Target: DUF4065 domain-containing protein from Listeria

Target sequence: MSTPYNPVCVANYIVDYVNKKDKKINNLKLQKILYFIQARKLVESDKPMFSGEIQKWKLGPVSPDVYHTFKMYGSKDINDTEPVLVSSDNPDAIFSGYEIHHFNADTDITNPIDRKLIEDTVDKLVDENPFDLVEITHQHEIWKVDEDKINNGGYNISYTNDEIKDFFTKSGEDAQIWL

Starting binder sequence: NKEELEKELEKLIKEAKKLIKLIKFVIDRLIRIKKEKEKFEKEVGKFSPNDKEYFEMQKIYGKPNDEELKELLKEFIKQLPEAIKRIIEVLKKL

Predicted complex (target, then binder):
């Protein structure tokens, strides 16, 4: 068991899975699917699927680490996984404290229950229009509560995991669109 | 002894190669980001209104990460001459 995973590893798993199914995914849709995966994991297991922040942006929830990893695609479909710089604890390293990690599904997302959660959620949402998903997230009170700050150029406004879990639990099937 | 120096040399060369790979990775990432920004500016009429709003968000949120990548690049470039200097020092002892 290795939750919470690196968010870029989860994103790469999604990209690899979607591409193998001959489906399309851009950065915006990827961000919304990641958010619903996190919400689902929190609701079902009281644990996050991935580490790091999910921030409240004008176009809804975003993992900044994932956004920046894929931003060179712009609004186009993502057609391959992307390597990531990771901090290294290698005691033998003389210089750099970083390594380049290339995605490996077998070693990066090791728990088959987590893989199934990711795949089932992707299967439900991958055909949705990404701006329809944005609109859904805009209707959530946990986004609306900060709407004025977001629209006036506010930075670094994050969801907490408790905030996400509590909202989706209370709202039930109305918000849990992965059902 | 000679065997210890050869092991040290091999480790230093491996570290220098890793620094070069890190430098290439960050440079490639920055170039890809720059090309996408230039393409958007050149072809703005070809993007949907929703896509244009997505690109406008890059102006708000993208710059701090780009600056972090540039700082990492500076750090890696600074380390490479030191790695090369140590390789030369070990070679002189051999």
């Amino acid at each position: 068991m290795s939750t919470p995973y690196n968010p870029v590893c989860v994103a790469n798993y999604i990209v690899d899975y979607v591409n193998k199914k001959d489906k399309k995914i851009n950065n915006l849709k990827l961000q919304k699917i990641l958010y619903f995966i996190q919400a689902r994991k929190l609701v079902e297991s009281d644990k996050p699927m991935f580490s790091g922040e999910i921030q409240k942006w004008k176009l809804g929830p975003v993992s900044p680490d994932v956004y920046h990893t894929f931003k060179m695609y712009g609004s186009k479909d993502i057609n391959d996984t992307e390597p990531v710089l990771v901090s290294s604890d290698n005691p033998d390293a003389i210089f750099s404290g970083y390594e380049i990690h290339h995605f490996n599904a077998d070693t990066d997302i090791t728990n088959p229950i987590d893989r199934k959660l990711i795949e089932d959620t992707v299967d439900k949402l991958v055909d949705e229009n990404p701006f329809d998903l944005v609109e859904i997230t805009h209707q959530h009170e946990i986004w609306k509560v900060d709407e004025d700050k977001i629209n006036n150029g506010g930075y670094n406004i994050s969801y907490t995991n408790d905030e996400i879990k509590d909202f989706f639990t209370k709202s039930g099937e109305d918000a849990q669109i992965w059902l | 002894n000679k065997e210890e120096l050869e092991k040290e040399l091999e480790k230093l060369i491996k570290e220098a190669k890793k620094l070069i790979k890190l430098i290439k990775f960050v440079i490639d990432r920055l170039i890809r980001i720059k090309k996408e920004k230039e393409k958007f500016e050149k072809e703005v009429g070809k993007f949907s209104p929703n896509d244009k709003e997505y690109f406008e968000m890059q102006k708000i949120y993208g710059k701090p990460n780009d600056e972090e990548l540039k700082e990492l690049l500076k750090e890696f470039i600074k380390q490479l001459p030191e790695a090369i200097k140590r390789i030369i020092e070990v070679l002189k002892k051999l």

Every structure and outcome described here is a computational prediction, not a measurement.

## Step 1

How does the binder fare with F25L, R32M and F55W in its two helices?

Result: The mutations are predicted to destabilize the complex severely. In the parent sequence, F25 rests against target P83, L85 and I100, R32 lies along target M72 and forms a salt bridge with E82, and F55 touches target G74. The mutant cannot be placed reliably, so its contacts are unknown. A smaller side chain at 25, lost charge at 32 or added bulk at 55 could each contribute.

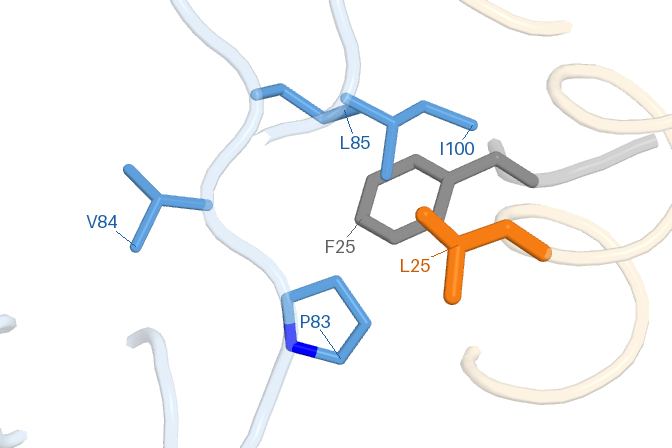
F25L beside target P83, V84, L85 and I100, with the old side chain gray, the new one orange and target residues blue. The close-ups each come from a single predicted structure, whose polar contacts are dashed; the discussion ignores those that don't recur across predictions.

## Step 2

What follows from L22V and R29F in helix 1, with F47Q in a loop?

Result: Predicted binding is essentially unchanged, and the parent sequence stays. V22 keeps target Y98 and trades I100 for L85. F29 gives up arginine's salt bridge to target E82 and hydrogen bond to the P83 backbone, but retains M72 and adds T69 and K71. New packing may offset the lost polar bonds. Binder F47 only grazes target S75, so Q47's lack of a steady contact probably matters little.

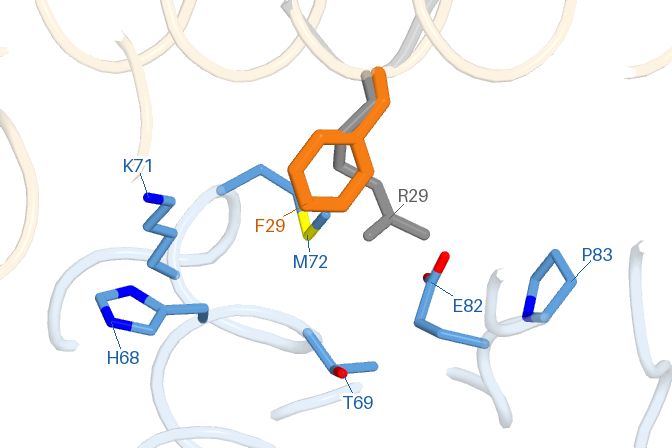
R29F among target H68, T69, K71, M72, E82 and P83.

## Step 3

What is the effect of E15D in helix 1, with Y61H and N65H in helix 2?

Result: The combination is predicted to be neutral and is not kept. The shorter D15 hydrogen-bonds to the backbone of target I94 instead of F95. H61 meets target W57 and Y155 as tyrosine does, and H65 preserves asparagine's contact with target H68, so the interface changes little.

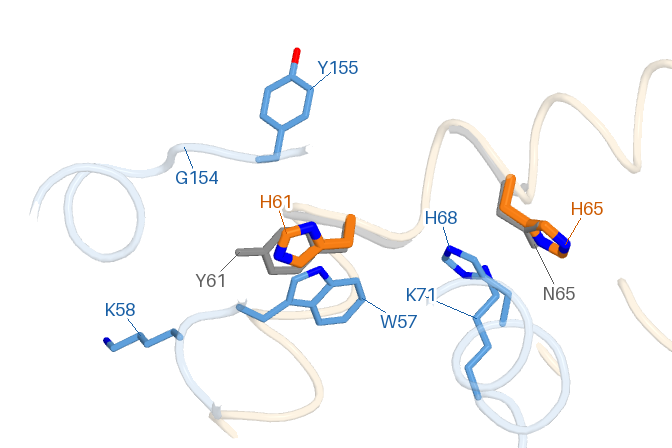
Y61H and N65H with target W57, K58, H68, K71, G154 and Y155.

## Step 4

What happens with R32W alone, in helix 1?

Result: This variant is expected to be a much weaker binder and is dropped. Tryptophan still touches target M72 but cannot form arginine's salt bridge with E82. Binder I33, E36 and Y54 also lose contacts with target K71, G74 and N27, respectively. Both the missing charge and a bulky ring unsettling its surroundings are plausible causes.

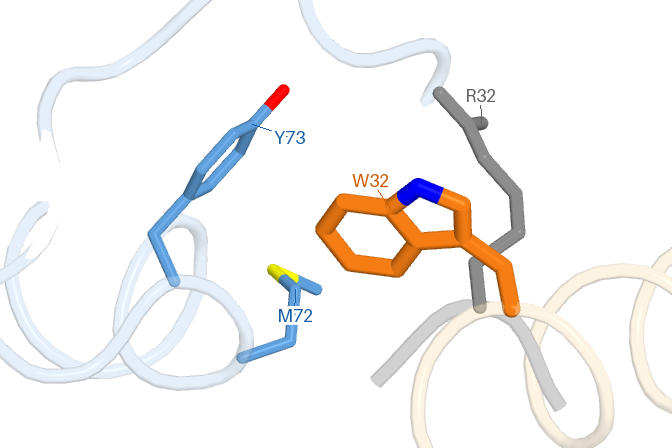
R32W near target M72 and Y73, with the old binder laid onto the new pose.

## Step 5

How does E15A, in helix 1, affect the complex?

Result: The mutation is predicted to be tolerated, without a gain, so the parent sequence stays. Glutamate touches target I94 and hydrogen-bonds to the F95 backbone, whereas alanine hardly reaches either. Binder K11 also loses contact with target I94, while binder K18 settles against target E99. The glutamate's interactions with this loop appear dispensable.

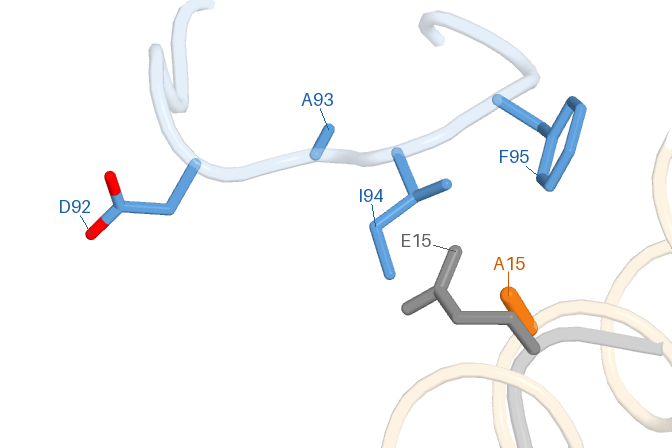
E15A beside target D92, A93, I94 and F95.

## Step 6

What does R32Y do?

Result: It is predicted to be highly deleterious and is discarded. Like tryptophan, tyrosine keeps target M72 but loses the salt bridge to E82. Binder E36 also parts from target G74, and binder M57 from target W57. The shared outcome suggests that a neutral ring is a poor substitute for a flexible, positive side chain here.

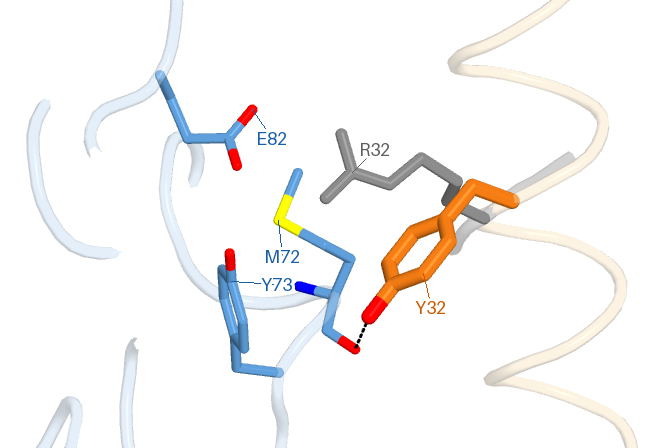
R32Y with target M72, Y73 and E82.

## Step 7

What comes of K11Q and F25Q in helix 1, with I60P in helix 2?

Result: Predicted binding is sharply reduced, and the parent sequence stays. No trustworthy arrangement of the complex emerges. In the parent, K11 contacts target D92 and I94, F25 covers target P83, L85 and I100, and I60 touches target Y155. Glutamine at 25 would suit that nonpolar patch poorly, and proline could disrupt helix 2. F25 also changes in step 1, but neither step isolates its role.

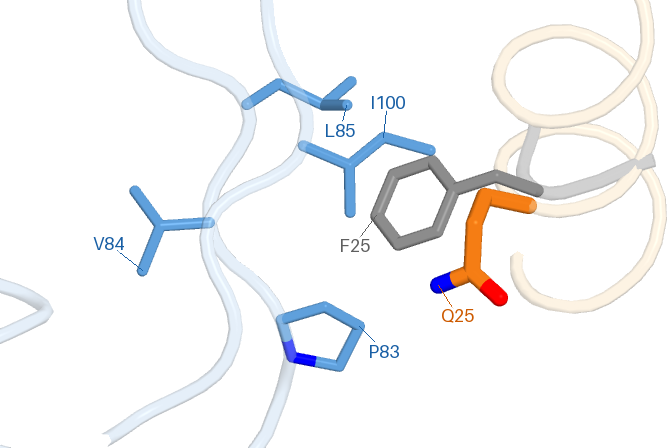
F25Q with target P83, V84, L85 and I100.

## Step 8

How does the binder respond to G62D in helix 2?

Result: G62D is predicted to stabilize the complex and enters the parent sequence. Glycine offers only a backbone hydrogen bond to target K71. Aspartate instead sits against target Y67 and hydrogen-bonds to it, placing a polar partner where there was no side chain. This probably outweighs the accompanying losses: binder R29's salt bridge to target E82 and binder Y54's contact with target Y67.

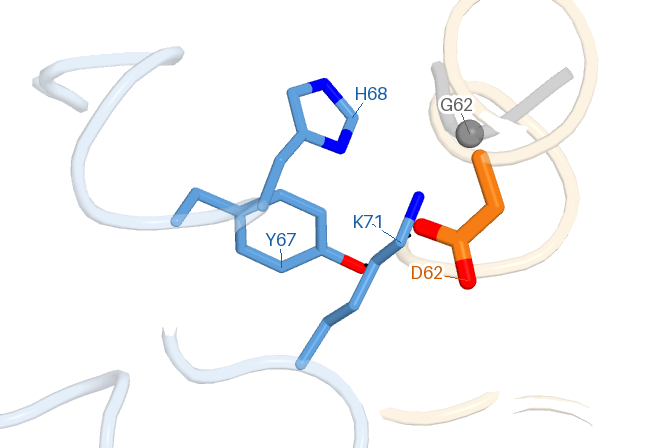
G62D beside target Y67, H68 and K71.

## Step 9

What does R32Y do with D62 present?

Result: The mutation is again predicted to be damaging, though by a smaller margin, and R32 stays. Tyrosine retains target M72 without the E82 salt bridge. Binder R29 shifts from target M72 and P83 to hydrogen-bond with the backbones of H68 and T69, which apparently does not compensate.

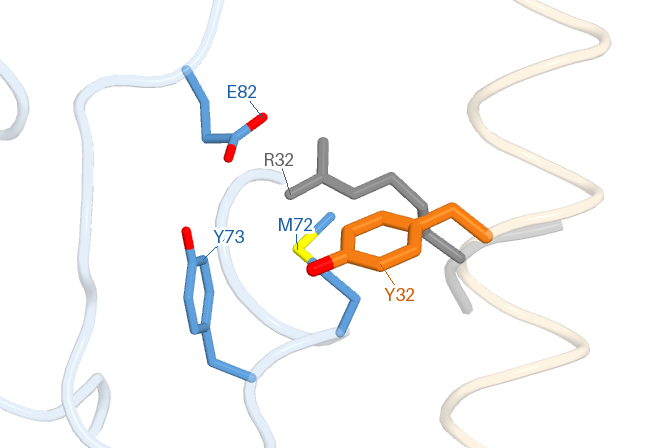
R32Y near target M72, Y73 and E82.

## Step 10

What is the effect of L22Q in helix 1?

Result: Predicted binding is about the same, so L22 remains. Glutamine preserves leucine's contacts with target Y98 and I100 and adds hydrogen bonds to S96 and the Y98 backbone. Meanwhile, binder E15 loses its bond to the target F95 backbone. The new bonds may merely repay that loss and the cost of taking an amide out of water.

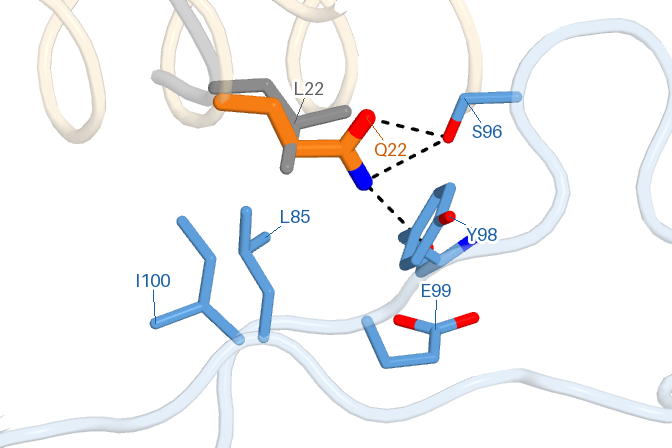
L22Q among target L85, S96, Y98, E99 and I100.

## Step 11

How do E36S in helix 1 and E53Q and Y54L in helix 2 affect binding?

Result: Together they are predicted to destabilize the complex and are not kept. S36 hydrogen-bonds to the backbone of target M72 but no longer reaches Y73 or G74. Q53 keeps target L59 and loses F131, while L54 keeps target L59 and S75 and loses L28 and G74. Binder Q58 also loses its hydrogen bonds to target Y67 and K71. Thinner coverage of this surface is a likely cause, though no single mutation can be blamed.

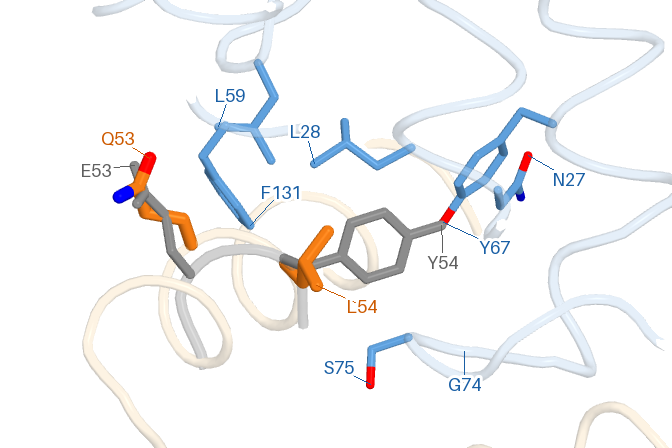
Y54L and E53Q with target N27, L28, L59, Y67, G74, S75 and F131.

## Step 12

What happens with D66G in helix 2?

Result: Predicted binding is reduced, and D66 is retained. Aspartate forms a salt bridge with target K71, which glycine scarcely contacts. Binder D62 and N65 pick up contacts with that lysine, and binder R29 regains its salt bridge to target E82, but these seem insufficient. The lost charge pair probably matters, and glycine may also loosen the helix.

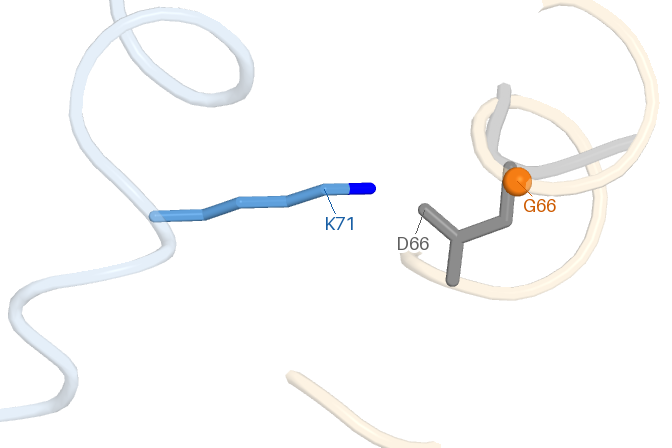
D66G beside target K71.

## Step 13

What follows from E36M in helix 1, with Q58T and Y61H in helix 2?

Result: The combination is predicted to be advantageous, and all three mutations join the parent sequence. M36 keeps target M72 and G74, loses Y73, and replaces a charge with a nonpolar chain that may suit the target methionine better. T58 stays against target Y67 without glutamine's hydrogen bonds to Y67 and the K71 backbone. H61 touches target W57 and Y155, whereas tyrosine in this parent reaches only W57.

Nearby, binder F55 gains target G74 and S75, binder Y54 loses G74, and binder M57 trades target Y67 for K58. Better overall packing is plausible, but the credit cannot be divided, and Y61H is also part of the neutral step 3.

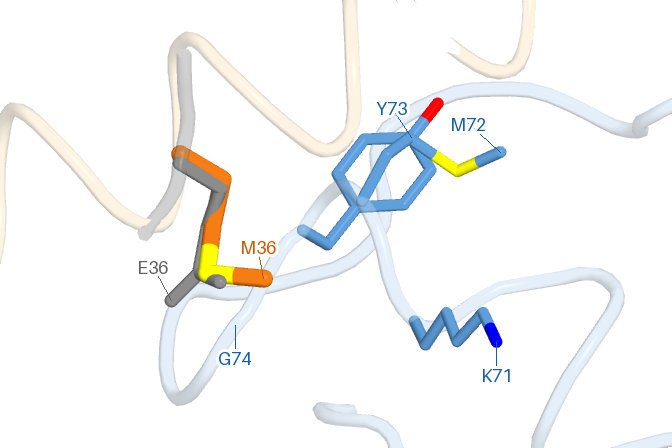
E36M with target K71, M72, Y73 and G74.

## Step 14

How does N50G, in helix 2, fare?

Result: It is predicted to be neutral and is not carried forward. Asparagine leans on target F131, while glycine leaves almost no contact. A small polar side chain probably gains little from touching this aromatic ring.

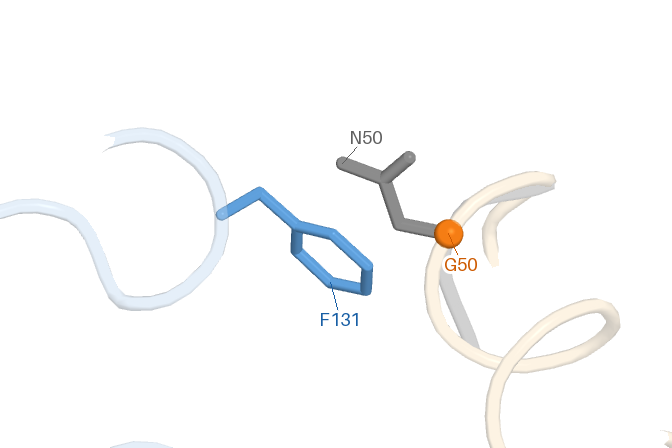
N50G next to target F131.

## Step 15

What does D51E do in helix 2?

Result: Predicted binding is effectively unchanged, and D51 stays. Both acids touch target S75 and hydrogen-bond to it, so either length seems to fit. Binder F25 loses target V84 and binder I33 loses target M72, with no evident cost.

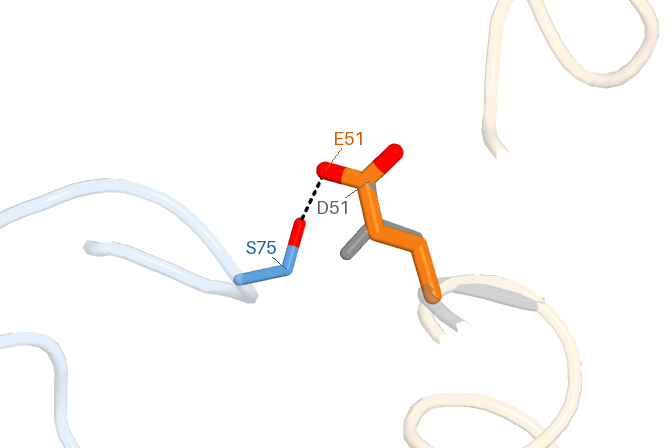
D51E beside target S75.

## Step 16

What happens when D51E is combined with E15D and R29H in helix 1?

Result: The set is predicted to be tolerated, with no advantage over the parent sequence, which stays. D15 hydrogen-bonds to the backbone of target I94 instead of F95, and E51 preserves the bond to target S75. H29 keeps target M72, adds T69 and moves its hydrogen bond from the P83 backbone to that of H68. Elsewhere, binder N65 gains a hydrogen bond to target H68 while binder K11 loses one to target D92, among other shifts that seem to balance.

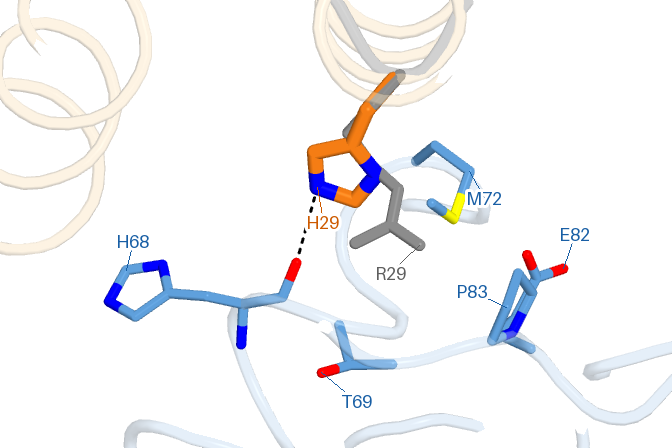
R29H among target H68, T69, M72, E82 and P83.

## The resulting design

The best design carries G62D from step 8 and E36M, Q58T and Y61H from step 13. Its interface is modelled with confidence, and it is expected to be a much stronger binder than the start.

Final binder sequence: NKEELEKELEKLIKEAKKLIKLIKFVIDRLIRIKKMKEKFEKEVGKFSPNDKEYFEMTKIHDKPNDEELKELLKEFIKQLPEAIKRIIEVLKKL

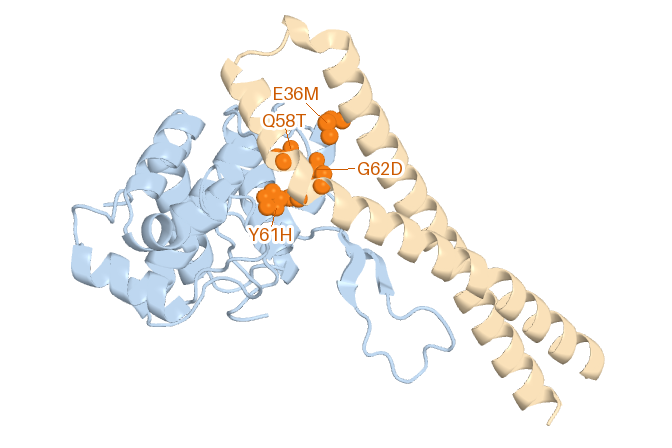
The whole final complex, with the target pale blue, the binder pale orange and side chains that differ from the start as orange spheres.

## What this target wants

The predictions favor complementary charges and polar partners around the target's Y67 to M72 helix. Binder R32 lies along target M72 and pairs with E82, binder D66 pairs with target K71, and binder D62 hydrogen-bonds to target Y67. Each has support from single mutations. Nonpolar M36, compact T58 and aromatic H61 are favored as a group.

The models also favor keeping large rings at binder 25, over target P83, L85 and I100, and at binder 54, near target L28 and L59, although that evidence comes only from combined mutations. Binder L19, L72 and F76 add nonpolar contacts around target F95 and Y98 but are untested. Binder positions 15, 22, 29, 50 and 51 accept the substitutions tried with little predicted change.

The predictions argue against tryptophan or tyrosine at binder 32 and glycine at 62 or 66. Less certainly, they disfavor shortening binder 36 and 54 together, replacing F25 with a smaller or polar residue, and placing proline at 60.